# Side-chain changes in a minibinder against RelE

The target was the addiction module toxin RelE.

Target sequence: MKKYKIYHSARFDGELAKFDLDFQRRVDKIEGQLVDNPYTGDPLNVKWFREKRIGKYRVYYLIYEDFSAVFMVGISEKKDQQRVINTIRLMFDFFKKEIGDLFDDKDIT

Starting binder sequence: MAELLSVEPIDDDVAVLAFRSRELNVRVFHVVSRRNLESKMVRVNLPNGSMVVFAPNGERLPQVPPNVSDELVEKMRRLAREVVEMVRRLR

Predicted complex (target, then binder):
Amino acid sequence: MKKYKIYHSARFDGELAKFDLDFQRRVDKIEGQLVDNPYTGDPLNVKWFREKRIGKYRVYYLIYEDFSAVFMVGISEKKDQQRVINTIRLMFDFFKKEIGDLFDDKDIT
Amino acid sequence: MAELLSVEPIDDDVAVLAFRSRELNVRVFHVVSRRNLESKMVRVNLPNGSMVVFAPNGERLPQVPPNVSDELVEKMRRLAREVVEMVRRLR
């Protein structure tokens, strides 16, 4: 069974750090599920862009099959969901470059 | 001996400082309050794609279990404390 590695965008880290420890634990539990199957989240407009729900919040992630990677990219309340989804769509190329830079860093191998 | 690589403002409240440790061959991402330079979180990325996350006081935060030894985690904790202290000195 294929396992995925979880990575965070800088945007996601900044957003996550504003939440309390209980919320961060809920995100960690979701990430554990995504390690085994990232397709358990609800698809948004392509199969590799998905969401998971935590109460009134949504966590958004991208699936890069070529890297066996899940890239956590955003958090929103349900009321802001469409605006945040649209922002993430505009940033697809930015996110791909961001995660690619992590893999191309020769110092990290 | 963390080397600062970049500062990325995320929004009005926080920025992420990226560091490199050539000695440990890792990247470090330090989330800092823009209002008062208070540290909020430190993430250390390992070369194999695993990561370890620390609170500013050095306590390990919950995360997907990393495939790393306790010895390496302690080295990462020291590095996390180093970057926290670097920012603390600016306050």
């Amino acid at each position: 069974m294929k396992k995925y590695k979880i990575y965070h965008s800088a945007r996601f880290d900044g957003e996550l750090a504003k939440f309390d420890l209980d919320f961060q634990r809920r995100v960690d539990k979701i990430e554990g599920q995504l390690v085994d199957n990232p397709y358990t989240g609800d698809p948004l407009n392509v199969k590799w862009f998905r969401e998971k729900r935590i109460g009134k919040y949504r966590v958004y992630y991208l699936i890069y099959e070529d890297f066996s990677a899940v890239f956590m990219v955003g958090i929103s309340e349900k009321k802001d969901q469409q605006r945040v989804i649209n922002t993430i769509r505009l940033m697809f190329d930015f996110f791909k470059k961001e995660i690619g830079d992590l893999f191309d860093d020769k110092d990290i191998t | 001996m963390a080397e600062l690589l970049s500062v990325e403002p995320i929004d009005d409240d926080v920025a992420v400082l990226a560091f490199r440790s050539r000695e440990l061959n890792v990247r470090v991402f330090h989330v800092v309050s823009r209002r008062n330079l208070e540290s909020k979180m430190v993430r250390v990325n390992l070369p194999n794609g695993s990561m370890v996350v620390f609170a500013p006081n050095g306590e390990r935060l919950p995360q997907v279990p990393p495939n790393v030894s306790d010895e390496l985690v302690e080295k990462m904790r020291r590095l996390a404390r180093e970057v926290v202290e670097m920012v603390r000195r600016l306050r």

All structures and outcomes here were predicted by computation, and none was measured experimentally.

## 1. G49→I and S50→D

In the binder's fifth strand, G49 grazed target I6 and Y7, while S50 had no lasting contact. Predicted binding was weaker than for the starting design. The variant could not be placed reliably on RelE, so contacts offered no explanation.

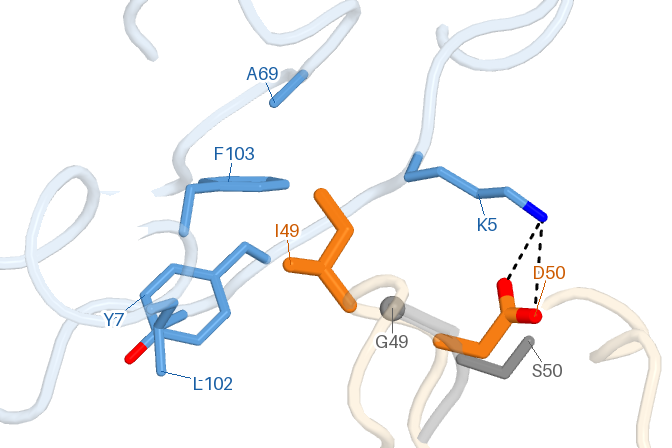
G49→I and S50→D near target K5, Y7 and L102, with old side chains gray, new ones orange and target residues blue. Here and below, any dashes link polar atoms that lie close in one sampled model; the text goes by what most predictions agree on, which may be fewer bonds.

## 2. M51→W and V64→S

Binder M51 lay against target strand residues I6 and H8, while loop residue V64 touched target E31 and made a backbone hydrogen bond to D28. The pair was expected to reduce affinity. No dependable complex emerged to show which change mattered.

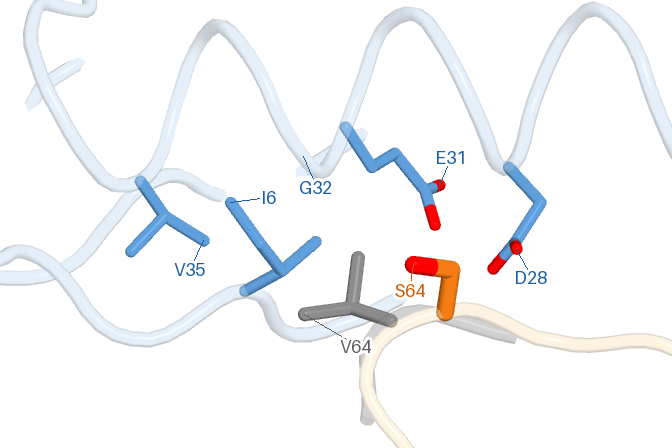
V64→S near target D28, E31 and G32.

## 3. L46→I and G49→L

Binder L46, in the fourth strand, had no regular target partner, and G49 sat at the interface's edge. Predicted binding was essentially unchanged. I46 stayed out of contact and L49 only brushed target K5 and Y7, suggesting that position 49 had room for bulk but little use for it.

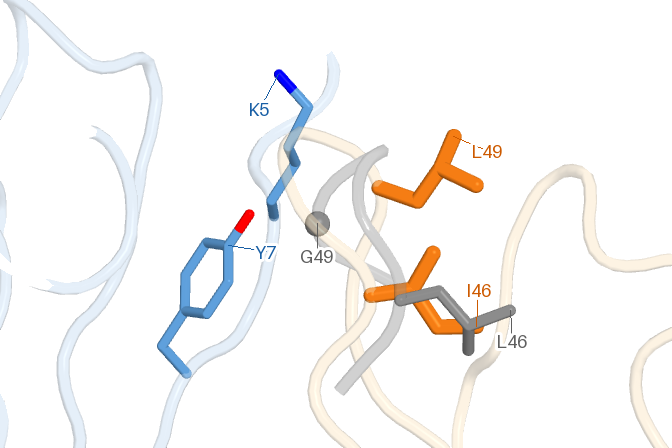
L46→I and G49→L, with target K5 and Y7.

## 4. R20→N and P62→L

Binder R20 just reached target D107, and loop residue P62 rested on target helix residues L21, R25 and D28. The variant had weaker predicted binding. Its placement was uncertain, though losing proline's rigid ring may have loosened the loop.

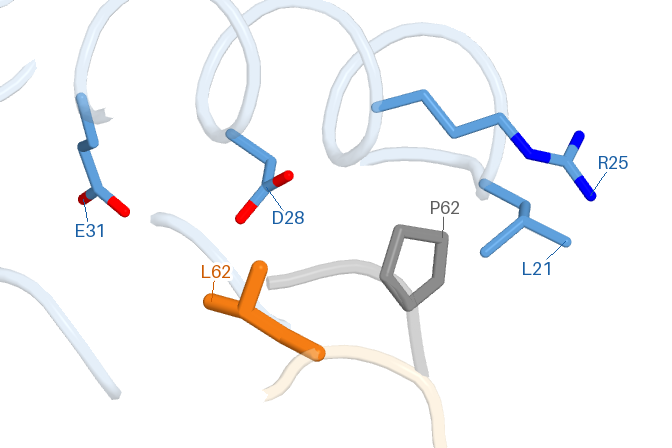
P62→L overlaid on the earlier pose, near target L21, R25 and D28.

## 5. V31→M and L61→F

V31, in the binder's third strand, sat against target helix residues D13 and A17, while binder L61 skimmed target L21 and Q24. Modelled affinity fell. No clear binding arrangement resulted; either larger side chain might have crowded the target.

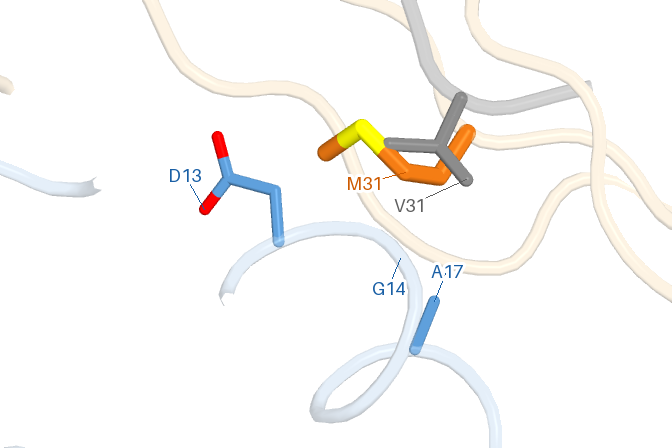
V31→M near target D13, G14 and A17.

## 6. R22→V and R43→F

Binder loop residue R22 formed a salt bridge with target D107. R43, in the fourth strand, formed another with target D13 and leaned on H8. Predicted binding weakened, and the complex was poorly defined. Neither hydrophobic replacement could pair with aspartate, a plausible cost.

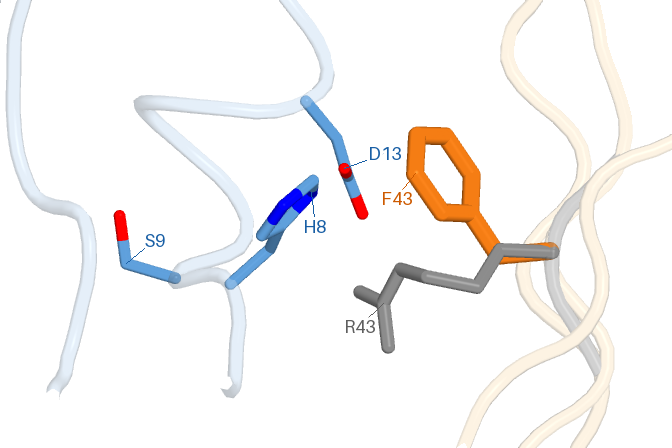
R43→F overlaid on the earlier pose, near target H8, S9 and D13.

## 7. R43→I and P47→H

Binder R43 engaged target H8 and D13, whereas loop residue P47 had no consistent partner. These changes were expected to reduce affinity, so the starting sequence remained the best design so far. No reliable structure emerged, but a second setback involving R43 pointed to its importance.

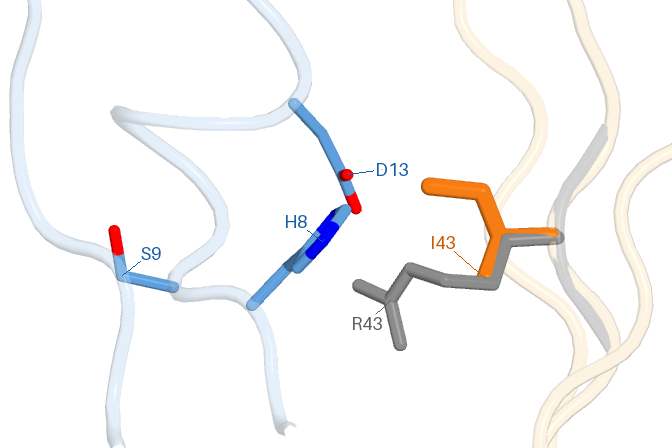
R43→I overlaid on the earlier pose, near target H8, S9 and D13.

## 8. E8→Q and L61→I

E8, in the binder's first strand, contacted target A10, and L61, in the sixth, lightly met target L21 and Q24. Predicted binding was stronger, and both changes were carried forward.

Q8 only grazed target A10 and F94. I61 settled against target L21 as binder P62 lost that contact, and binder F29 reached target L102. Isoleucine's preference for strands may have helped, as might removing a negative charge, but the effects were not separated.

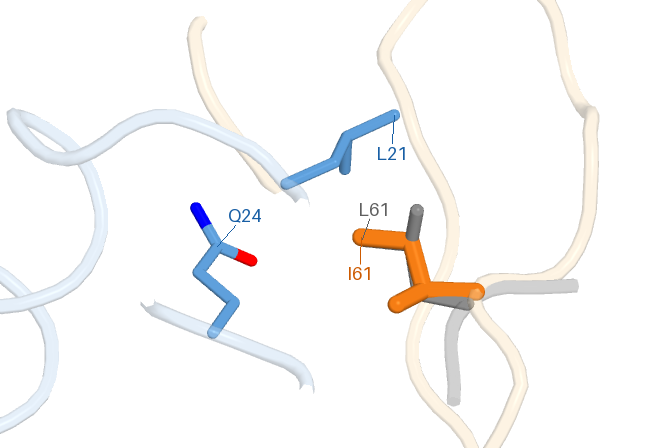
L61→I near target L21 and Q24.

## 9. V14→Y and V31→H

Both binder valines faced one target helix, V14 at G14 and K18, and V31 at D13 and A17. Predicted binding was far weaker, with no trustworthy placement. Glycine and alanine let a helix approach closely, so aromatic rings probably lacked room.

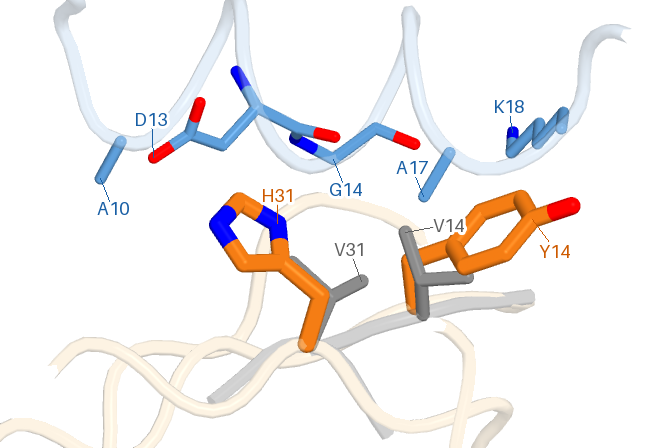
V14→Y and V31→H overlaid on the earlier pose, near target G14, A17 and K18.

## 10. D13→Q and P62→K

In the binder's loops, D13 formed a salt bridge with target K18, and P62 touched target R25. Predicted binding was probably weaker. Q13 still met target K18 but without charge pairing, while K62 contacted target D28 and paired with E31. The new salt bridge may not have repaid the loss of the old one and of proline's stiffness.

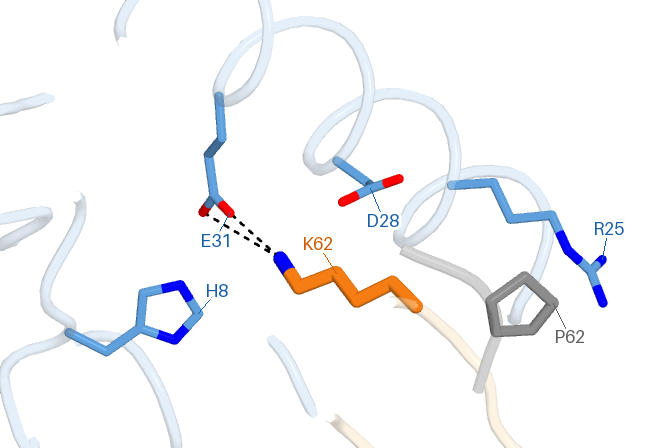
P62→K near target R25, D28 and E31.

## 11. F19→Y and M51→W

Binder F19, in the second strand, made no sustained contact, and M51 rested on target H8. Expected affinity stayed about level. Y19 remained unengaged, W51 hydrogen-bonded to the backbone of target I6, and binder V31 picked up target G14. Exchanging packing for a hydrogen bond may have been an even trade.

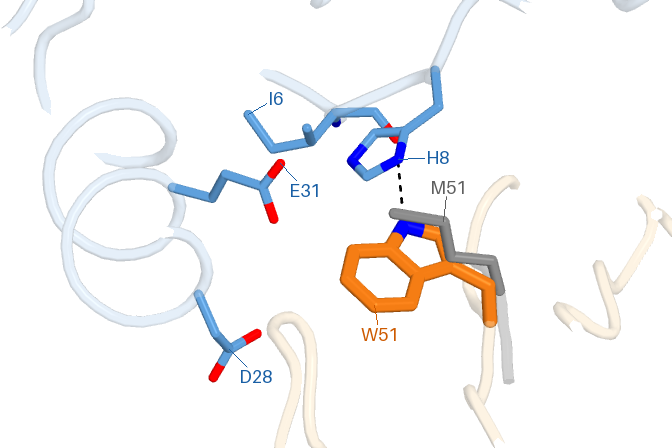
M51→W near target I6 and H8.

## 12. M51→Y and V64→S

Binder M51 contacted target H8, while V64 now only skirted target D28 and G32. Predicted binding hardly moved. Y51 hydrogen-bonded to target H8 and E31, and S64 made a backbone hydrogen bond to target D28, but binder F29 left target L102. Polar groups give up water to form such bonds, which may have limited their benefit.

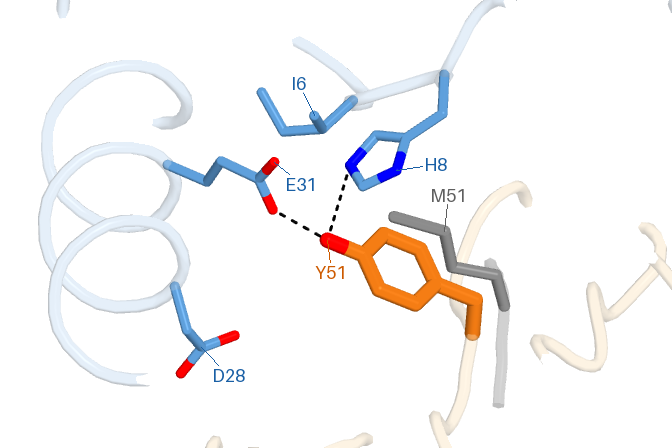
M51→Y near target H8 and E31.

## 13. R27→I and V64→H

R27, in the binder's third strand, formed a salt bridge with target D105 and touched I108; binder V64 lay loosely by target D28 and G32. The computed affinity was about the same. I27 lost the arginine's contacts, while H64 nestled against target D28 and G32 and hydrogen-bonded to D28. Gain and loss may have cancelled, or neither mattered much.

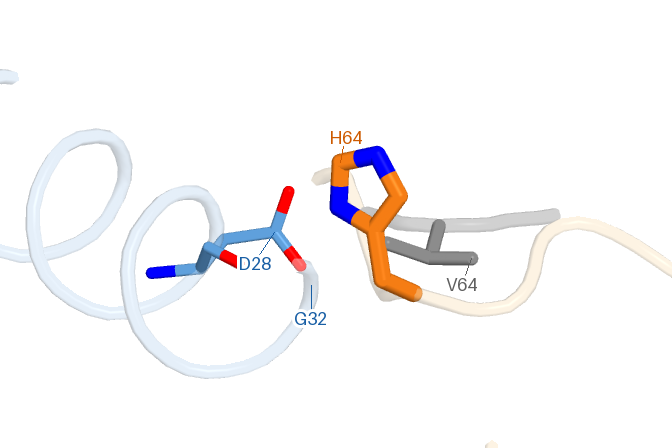
V64→H near target D28 and G32.

## 14. N45→Q and G49→S

Binder N45, in the fourth strand, had no stable contact, and G49 brushed target K5 and I6. The pair was expected to enhance affinity, and this became the best design so far.

Q45 lay against target Y7, while S49 scarcely reached target K5. Binder V31 gained target G14, and binder F29 lost target L102. Glutamine's extra methylene plausibly supplied the reach to the tyrosine, although that change was not tested alone.

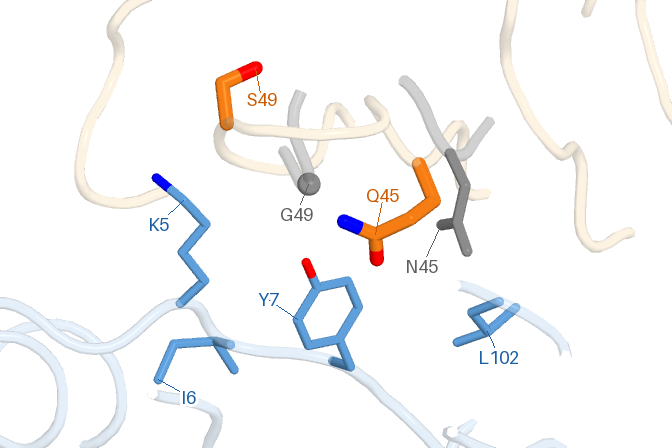
N45→Q and G49→S near target K5, I6 and Y7.

## 15. R43→I and S49→E

Binder R43 hydrogen-bonded to target H8, including its backbone, and formed a salt bridge with D13. Binder S49 grazed target K5. Predicted binding dropped sharply, leaving no credible arrangement. Isoleucine could reproduce none of arginine's polar bonds, a likely cause, though E49 may have contributed.

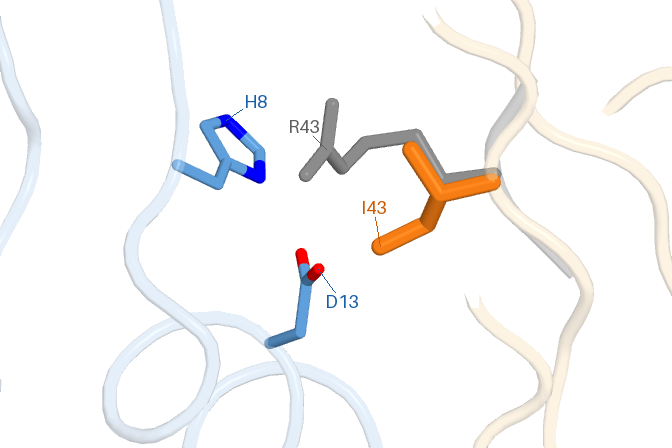
R43→I overlaid on the earlier pose, near target H8 and D13.

## 16. V26→A and S49→G

Binder V26, in the third strand, had no persistent target contact, and S49 had only a faint one with target K5. Predicted binding was far stronger, and both changes were kept.

A26 remained out of contact, and the restored G49 skimmed target K5, I6 and Y7. Binder M41 gained target L16 and binder I61 gained target R25, while binder R27 lost a hydrogen bond to the backbone of target D101. The changed residues' own contacts did not explain so large a gain; smaller side chains may have let the sheet settle better against RelE.

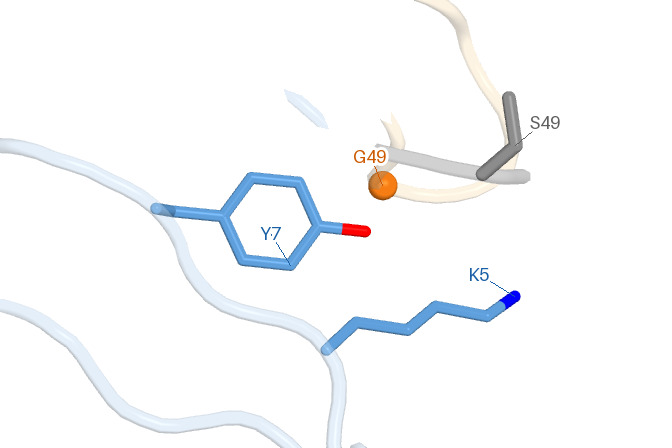
S49→G near target K5 and Y7.

## 17. V31→N and I61→Q

Binder V31 covered target D13, G14 and A17, while binder I61 lay along target Q24, R25 and D28. The changes were expected to reduce affinity greatly. The binding geometry was unresolved, but burying polar amides in place of branched hydrophobic side chains was probably costly.

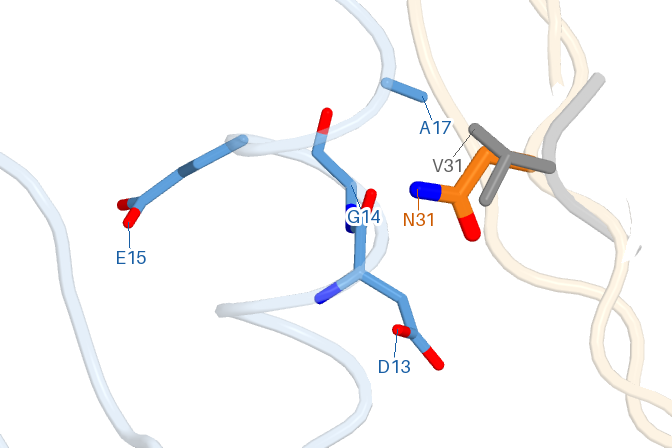
V31→N overlaid on the earlier pose, near target D13, G14 and A17.

## 18. K40→Q and M51→L

Binder K40, in the fourth strand, just reached target A17, and M51 spanned target I6 and H8. Predicted binding was weaker than for the best design so far. Q40 kept the faint contact, but L51 held only target I6, although binder Q63 gained a backbone hydrogen bond to target D28. Shorter than methionine and unable to hydrogen-bond like tryptophan or tyrosine, leucine's side chain may have lost H8 without compensation.

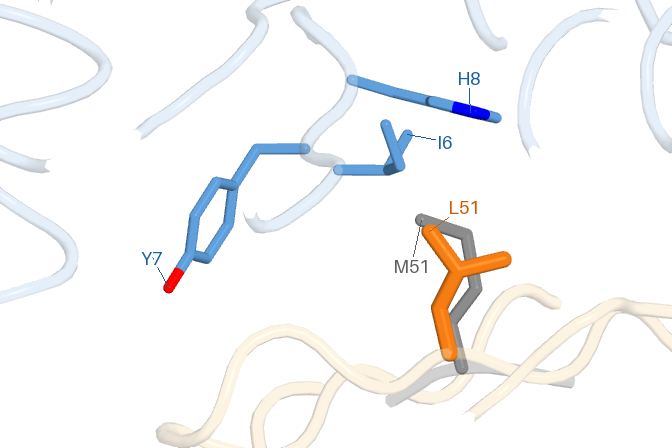
M51→L near target I6, Y7 and H8.

## The best design and what RelE favored

Variant 16 was the best overall, with far stronger predicted binding than the start. It carried E8→Q, V26→A, N45→Q and L61→I.

Final binder sequence: MAELLSVQPIDDDVAVLAFRSRELNARVFHVVSRRNLESKMVRVQLPNGSMVVFAPNGERIPQVPPNVSDELVEKMRRLAREVVEMVRRLR

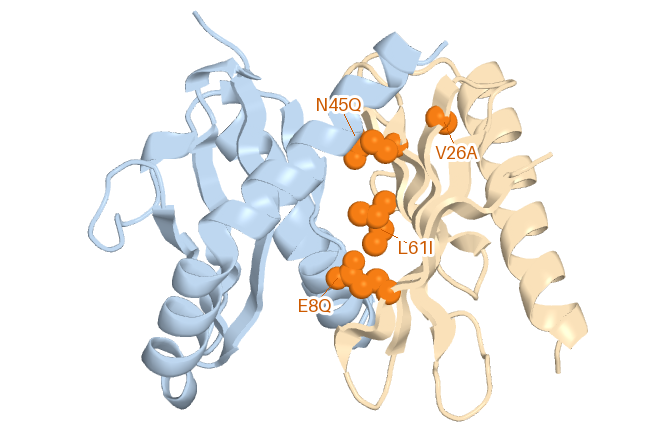
The final complex, with the target pale blue, the binder pale orange and side chains differing from the start as orange spheres.

The predictions favored a binder sheet presenting compact hydrophobic side chains to the target's helices: V14 and V31 around target G14, A17 and K18, and I61 along target Q24, R25 and D28. Binder M41 added flexible packing against target L16 and A17. At the target's strand, they favored longer side chains, with R43 linking target H8 to helix residue D13, Q45 reaching target Y7, and M51 spanning target I6 and H8. Tryptophan and tyrosine were also tolerated at binder position 51 in later variants.

Complementary charges surrounded this core. Binder D11 and D13 paired with target K18, binder R20 and R27 with target D105, and binder E59 with target R25. Small residues at binder positions 26 and 49 were favored as a pair.

The predictions argued against hydrophobic replacements for binder R43, bulky or polar residues at 14, 31 and 61, and, less firmly, replacing P62 or putting leucine at 51. Because every variant combined two changes, these preferences for individual positions remained inferences.